# Designing a nanobody against a bacterial CarD family transcriptional regulator

Target sequence: MYMFGIGDLAVYPGYGVGKIVDIETKEICGSMTEFLAIELIENGSKLFVPKAAAKSKGLRPIIGEDEVENILTVLQTERTAKEKKLDTQTWNRRHREYMEKIKTGSVIEIAQVMRDLYILQGEKELSSGEKNMLDQAKGLLVREVSIATNTDESEVEEEIRSVFISPSAEMPEAQI

Starting nanobody sequence: EVQLVESGGGLVQAGGSLRLSCVASGITSSTKKMAWYRQPPGNERDWVATIGKLTTRYADSVKGRFTVSRDNAKNTLYLQMNSLEPEDTATYYCWDSDTKIWGQGTLVTVSS

Predicted starting complex, target first:
């Protein structure tokens, strides 16, 4: 059972990493209800979540090393035929599927969205909708992995991106 | 100044193993990404393996036979090479992403 206190980091599905900045007790319909005040790291926005509903809403702690390894495994694993088939669908269908995965708060499902879009980026220039979706998935996943591994976001992003570049592109550029 | 010095190369029979080391001197902090490359006689330098803070990656030709690792306390990069084949014959170089410096290389010769 998760125990969240002031100063703790937590992940709220679809919104990303936030910090518990306050715990407030308020009267709602004659009952005293505790709320977690969560300040999102990305933009400083505050969310208020009833403490009793936190688990059912999917609020969770930062992932551990085992889950980071699972994410990296997913990114490096060849997609199934079913997964590849989504690439041929319309953007409206793909957008809906990707948004559903992001809303779960599952780091594995977010990684699958990133994998799809990084693979596609290697094949063509992404549309503006595809770029926005990749940026959204990156913002959620890279930030959490960065915190979980104490690694700069730019380093995390570069290591993830390098999974999808060709071996010939691994050669260092010539000196200036 | 920063230097990378490879060692551990030599002559080995096919099916054998070697462990290469690359010692980095003059570095004051952990290196983000290091890599092994090789240059077969008369050919261009090819990528072999990369180790970053999060991932390791291998060229298809060495997957399952080679393992890259490092010891940050000793500033040393390793390449364990197993099941060596004559086509693995090359000069092996290490490379550091922070300094963009190459080592001087260590020769590996695999005889049939």
């Amino acid at each position: 059972m998760y125990m969240f206190g002031i100063g703790d980091l937590a992940v709220y599905p679809g919104y990303g990493v936030g910090k518990i900045v306050d715990i407030e007790t308020k009267e709602i319909c004659g009952s005293m209800t505790e709320f977690l005040a969560i300040e999102l790291i990305e933009n400083g926005s505050k969310l208020f979540v009833p403490k009793a509903a936190a688990k059912s809403k999917g609020l969770r702690p930062i992932i551990g090393e085992d889950e980071v390894e699972n994410i990296l495994t997913v990114l490096q694993t060849e997609r199934t035929a079913k997964e590849k088939k989504l690439d041929t669908q319309t953007w409206n269908r793909r957008h809906r599927e990707y948004m559903e995965k992001i809303k779960t708060g599952s780091v594995i499902e977010i990684a699958q969205v990133m994998r799809d879009l990084y693979i596609l980026q290697g094949e063509k220039e992404l549309s503006s909708g595809e770029k926005n979706m990749l940026d959204q998935a990156k913002g959620l996943l890279v930030r959490e992995v960065s915190i979980a591994t104490n690694t700069d976001e730019s380093e995390v992003e570069e290591e993830i991106r390098s999974v999808f570049i060709s071996p010939s592109a691994e050669m260092p550029e010539a000196q200036i | 100044e920063v230097q990378l010095v490879e060692s551990g190369g030599g002559l080995v029979q096919a099916g054998g193993s070697l462990r290469l080391s690359c010692v980095a001197s003059g570095i004051t902090s952990s290196t983000k990404k290091m890599a092994w490359y090789r240059q077969p006689p008369g050919n261009e330098r090819d990528w072999v393996a990369t180790i970053g803070k999060l991932t390791t990656r291998y060229a298809d030709s060495v997957k399952g036979r080679f393992t890259v690792s490092r010891d940050n306390a000793k500033n040393t990069l390793y390449l364990q090479m197993n099941s060596l084949e004559p086509e693995d014959t090359a000069t092996y170089y290490c490379w550091d992403s922070d300094t963009k410096i190459w080592g001087q290389g260590t020769l590996v010769t695999v005889s049939s």

The site is a largely helical surface of the regulator. The binder's CDR2 lies against target L72, T149, E159 and S162, while binder K32 and K53 form salt bridges with target E155. Framework and CDR3 residues meet the target's tail, from P167 to P172. Numbering is sequential along each chain, without an antibody scheme.

All structures and binding effects here come from computation, not measurement. Each variant is compared with the baseline, the best design so far.

## G52M and T55Q

Is this variant predicted to bind more strongly or more weakly than the starting design? More strongly, and it becomes the baseline.

Both replacements are in CDR2. Glycine only grazes target E159, whereas methionine packs against E159 and S162. Glutamine keeps threonine's contacts with target L72 and E159, adding hydrogen bonds to Q76 and the E159 backbone. Longer reach plausibly helps, though neither replacement can be credited alone.

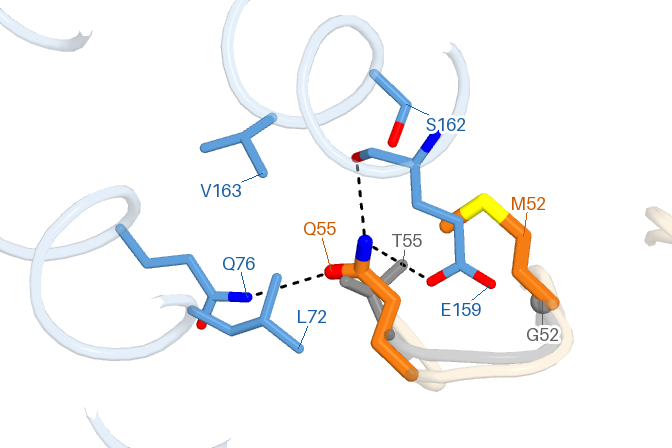
G52M and T55Q, old side chains gray and new ones orange, with target L72, Q76, E159 and S162 in blue. Only one of the repeated predictions is pictured each time, with dashes for its possible hydrogen bonds; only those that persist from model to model count as bonds in the text.

## M52I and R57H

How is predicted binding affected by M52I with R57H? Very negatively.

In the baseline, M52 rests on target E159 and S162, and R57, also in CDR2, hydrogen-bonds to the S162 backbone. Isoleucine branches near the backbone and histidine is shorter than arginine, so either might fit poorly. The variant has no reliable pose to check this against.

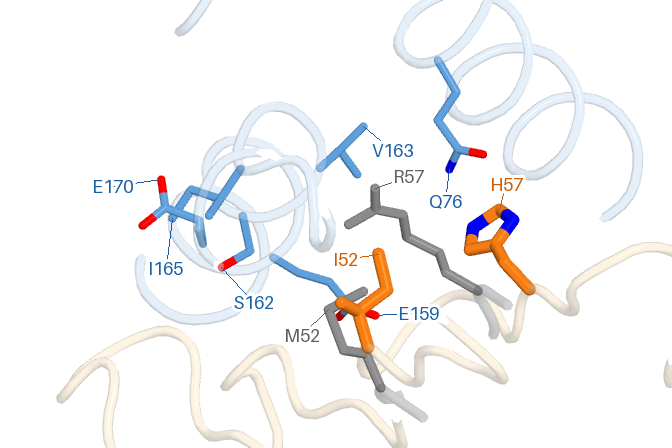
M52I and R57H near target E159, S162 and V163.

## L54R and R57W

Is the L54R, R57W variant predicted to be the better binder? No, it is predicted far worse.

Binder L54 in CDR2 packs against target T149 and E159. Arginine brings charge to that contact, while tryptophan puts a bulky ring where R57 bonds to the target backbone. Both are plausible liabilities, but the variant's placement is too uncertain to say more.

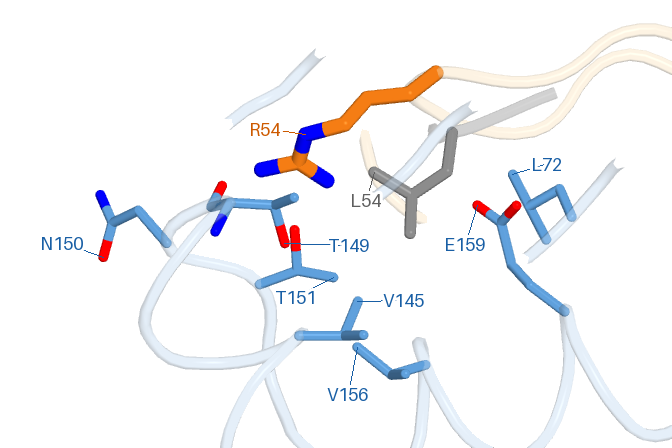
L54R near target T149, V156 and E159, with the variant laid onto the baseline's pose.

## L54I and W95S

What is the expected impact of L54I and W95S on binding? Negligible, most likely, so the baseline stays.

Isoleucine keeps leucine's contacts and adds target T151. In CDR3, serine largely gives up tryptophan's packing on target P172, though binder W102 gains contacts with M171 and P172. Binder M52 and Q55 each lose some contact. Gains and losses may cancel, and a large ring at 95 appears dispensable.

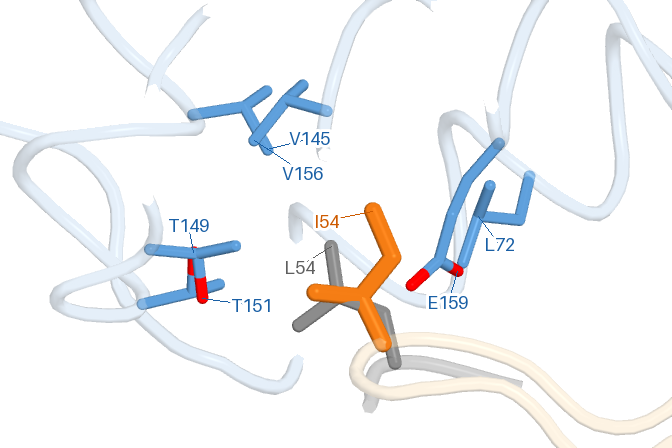
L54I beside target T149, T151 and E159.

## K32L and R57Q

Is the K32L, R57Q variant a stronger or weaker binder in the model? Neither, it is about on par, and it is not carried forward.

Leucine in CDR1 packs on target E155 as lysine does. Glutamine hydrogen-bonds to target S162, standing in for arginine's bond to its backbone. With similar contacts retained, these positive charges seem unnecessary.

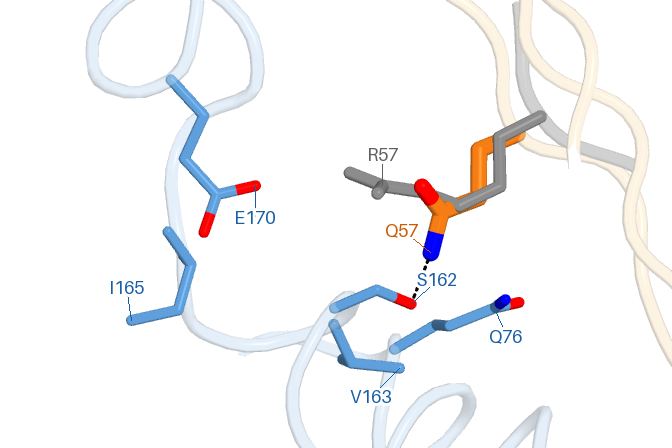
R57Q near target S162, V163 and E170.

## L54F and W95L

How does computed binding respond to L54F and W95L? Positively, and this variant becomes the baseline.

Phenylalanine retains leucine's contacts with target T149 and E159 and also reaches V68 and T151. Leucine at 95 still packs on target P172. Elsewhere, binder K33 gains packing on target E158, though near the like-charged R161, and binder Y37 bonds to the P167 backbone. Some contacts of Y37 and K53 disappear. The ring's broader nonpolar packing is a likely contributor, but its effect is not isolated.

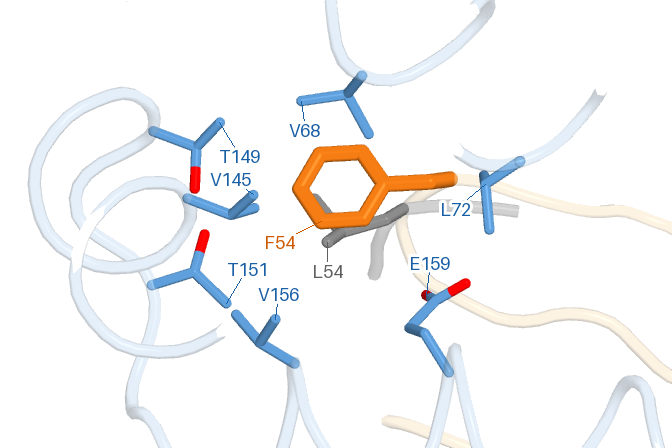
L54F among target V68, T149, T151 and E159.

## K53H and R57L

Do K53H and R57L make a better predicted binder? No, a far worse one.

Binder K53 in CDR2 hydrogen-bonds to target T151 and lies against E155, an acidic neighbour that suits lysine. Histidine is shorter and mostly neutral, and leucine's side chain cannot make R57's hydrogen bond. These losses may matter, although no dependable pose emerges.

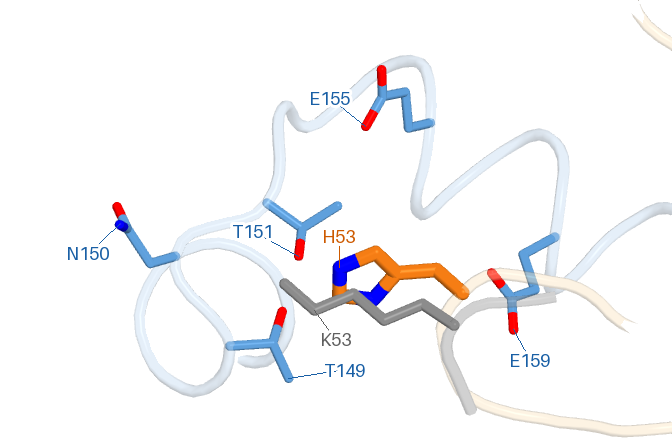
K53H near target T151, E155 and E159.

## M52L and R57N

What impact are M52L and R57N expected to have on binding? Very little, so the baseline stands.

Leucine preserves methionine's packing on target E159 and S162 and adds E158. Asparagine loses arginine's bond to the S162 backbone and only brushes target Q76. That bond therefore looks expendable, at least alongside L52, so its loss alone is a doubtful explanation for the earlier setbacks.

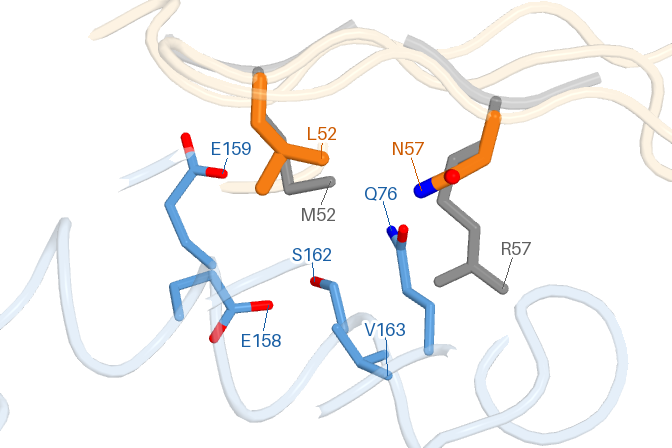
M52L and R57N with target Q76, E158, E159 and S162.

## K33N and K100L

Is predicted binding stronger or weaker with K33N and K100L? Much weaker.

Binder K33 in CDR1 forms salt bridges with target E158 and E170, whereas neutral asparagine scarcely reaches E158. In CDR3, leucine packs on target P172 as K100 does, but binder W102 lets go of target Q175. The lost salt bridges are a likely cost, despite a new one between binder K32 and target E155.

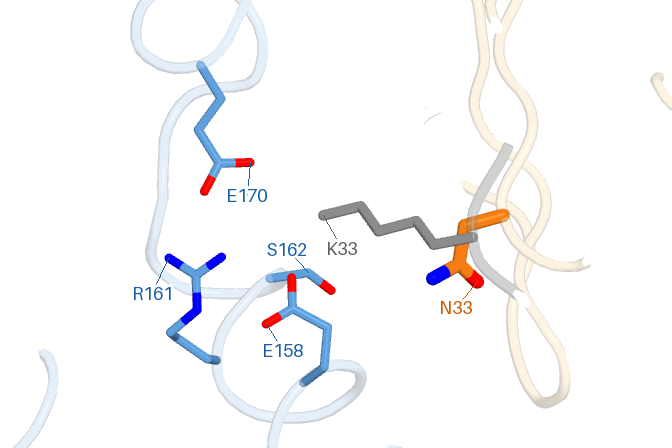
K33N near target E158, R161 and E170.

## K33R and F54Y

How do K33R and F54Y affect modelled binding? Very negatively.

Arginine keeps the salt bridge to target E158 but loses the one to E170. Tyrosine gains a hydrogen bond to target E65 and stays on V68, but loses phenylalanine's packing on T151. The hydroxyl may sit awkwardly in partly nonpolar surroundings, yet these modest contact changes do not fully explain so large a drop.

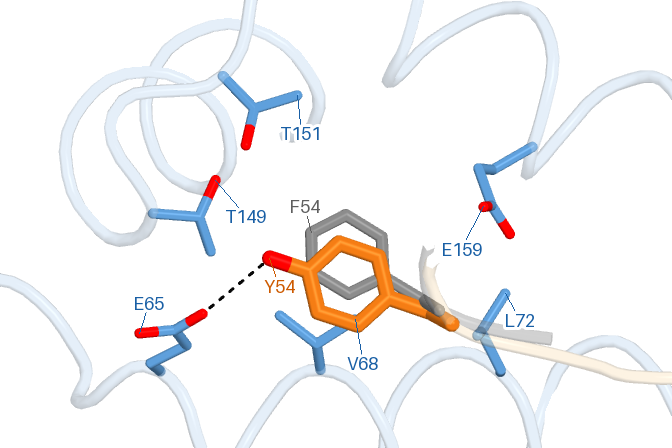
F54Y with target E65, V68, T149 and T151.

## K53Y and K100T

Is the K53Y, K100T variant predicted to be the better binder? No, it is predicted much worse.

Tyrosine replaces a flexible, charged chain beside target T151 and E155 with a rigid, neutral ring. Threonine shortens the side chain that lies on target P172. Either could disturb the interface, and the model cannot place the variant with confidence.

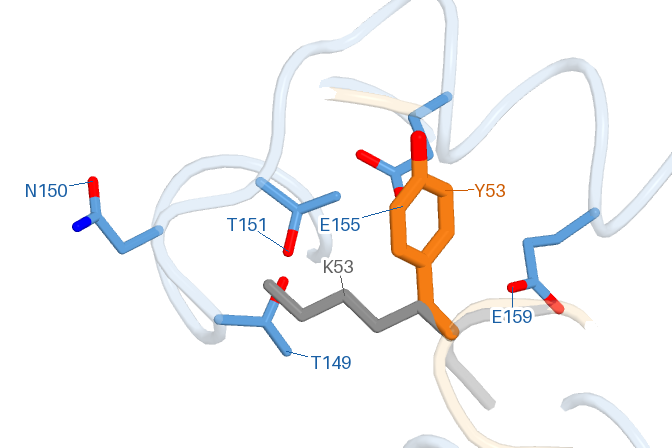
K53Y near target T151, E155 and E159, with the variant overlaid on the baseline's pose.

## F54Q and Q55T

How would you describe the predicted impact of F54Q and Q55T on binding? Strongly negative.

Glutamine removes the ring that packs on target V68, T149 and T151. Threonine restores the starting residue at 55, where it made no bond to target Q76. No trustworthy pose results, but the pair plausibly gives up much of what the baseline has gained.

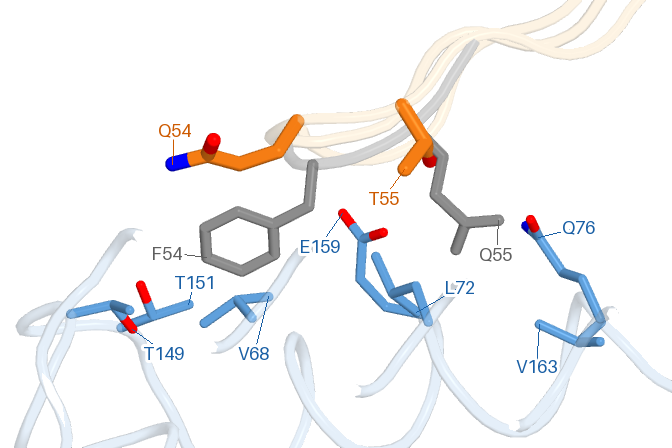
F54Q and Q55T near target V68, Q76, T149 and E159, with the variant superposed on the baseline's pose.

## K53S and I101P

Is the K53S, I101P variant expected to bind more strongly or more weakly? Far more weakly.

Serine hydrogen-bonds to target E159 but gives up lysine's contacts with T151 and E155. Proline in CDR3 packs on target Q175, which isoleucine only skims. Binder F54 gains packing on target L72, V145 and V156, while binder K33 loses its salt bridge to E158. The extra packing apparently cannot offset the polar losses, and proline may also strain the loop.

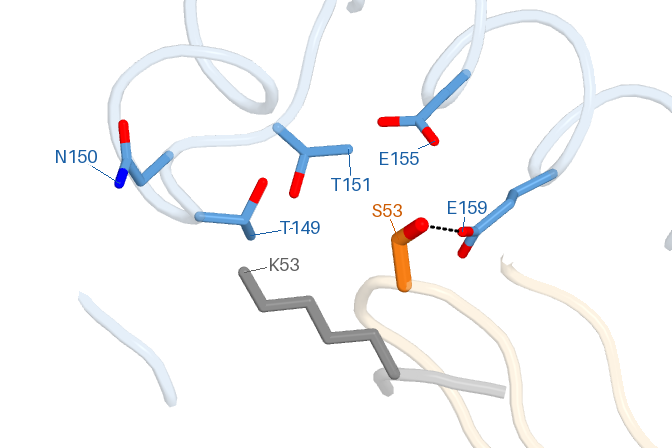
K53S near target T151, E155 and E159.

## Q55R and R57M

How is predicted binding affected by Q55R with R57M? Negatively.

Arginine keeps glutamine's contacts with target L72 and Q76 and adds S162 and V163, but only its backbone bonds to E159. Methionine trades R57's hydrogen bond for packing on target P167, and binder W102 loses its bond to the P172 backbone. The thinner bonding around E159 may contribute to the decline.

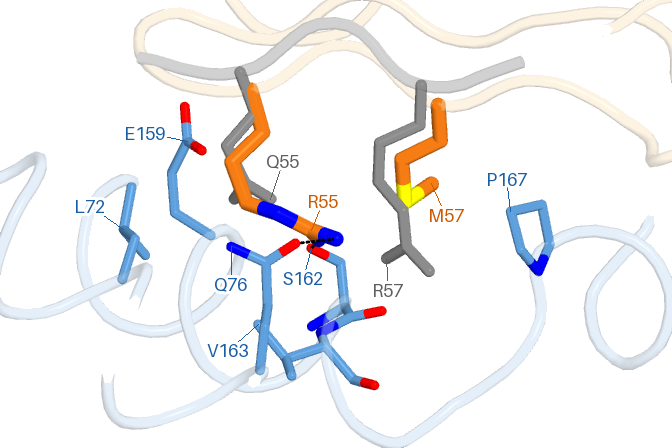
Q55R and R57M with target Q76, E159, S162 and P167.

## K32R and K53Y

Do K32R and K53Y give the better predicted binder? No, a much poorer one.

Both original lysines lie against target E155. Arginine preserves the charge at 32, while tyrosine removes it at 53. There is no convincing pose to inspect, but K53Y is the likelier cause, since it also appears in an earlier poor variant and position 32 has tolerated leucine.

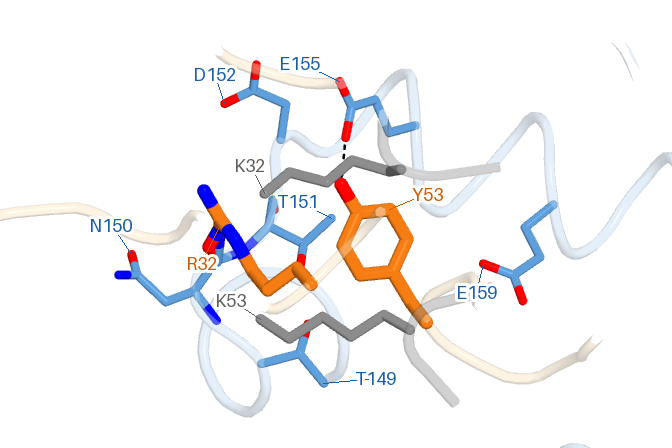
K32R and K53Y near target T151, D152 and E155.

## K53R and R57L

What is the computed impact of K53R and R57L on binding? Sharply negative.

Arginine keeps the positive charge near target E155, but its broad tip may not reproduce lysine's bond to T151. Leucine again removes the polar group facing target S162. The pose is unresolved, and because R57L also accompanies K53H, its share of either drop remains unknown.

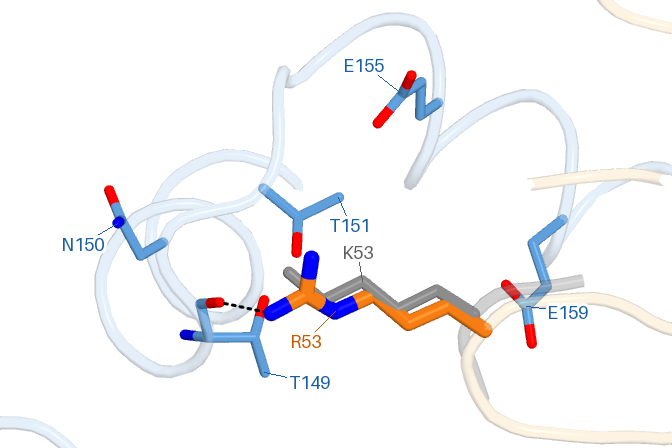
K53R near target T151, E155 and E159.

## The resulting design

The best design carries G52M, L54F, T55Q and W95L. It is predicted to bind far better than the starting nanobody, with moderate confidence in the modelled interface.

Final sequence: EVQLVESGGGLVQAGGSLRLSCVASGITSSTKKMAWYRQPPGNERDWVATIMKFQTRYADSVKGRFTVSRDNAKNTLYLQMNSLEPEDTATYYCLDSDTKIWGQGTLVTVSS

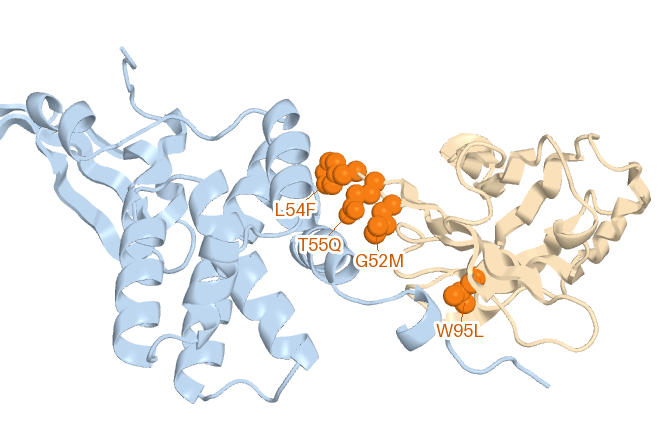
The whole final complex, with the target pale blue, the binder pale orange and side chains that differ from the start as orange spheres.

## What this target wants

The predictions favor a CDR2 gathered around target E159: methionine or leucine at 52, lysine at 53 for target T151 and E155, phenylalanine at 54 for V68, T149 and T151, and glutamine at 55 for Q76 and E159. They also favor lysine at binder 33, facing target E158 and E170. Binder Y37, R45, W47, L95, K100 and W102 cover the target's tail from P167 to Q175. There is some latitude, with leucine tolerated at 32, glutamine or asparagine at 57, and serine at 95.

The predictions argue against replacing K33, K53 or Q55, using isoleucine at 52, adding polar groups at 54, or putting aromatic or nonpolar side chains at 57. Because every variant pairs its replacements, these preferences are inferences rather than isolated effects.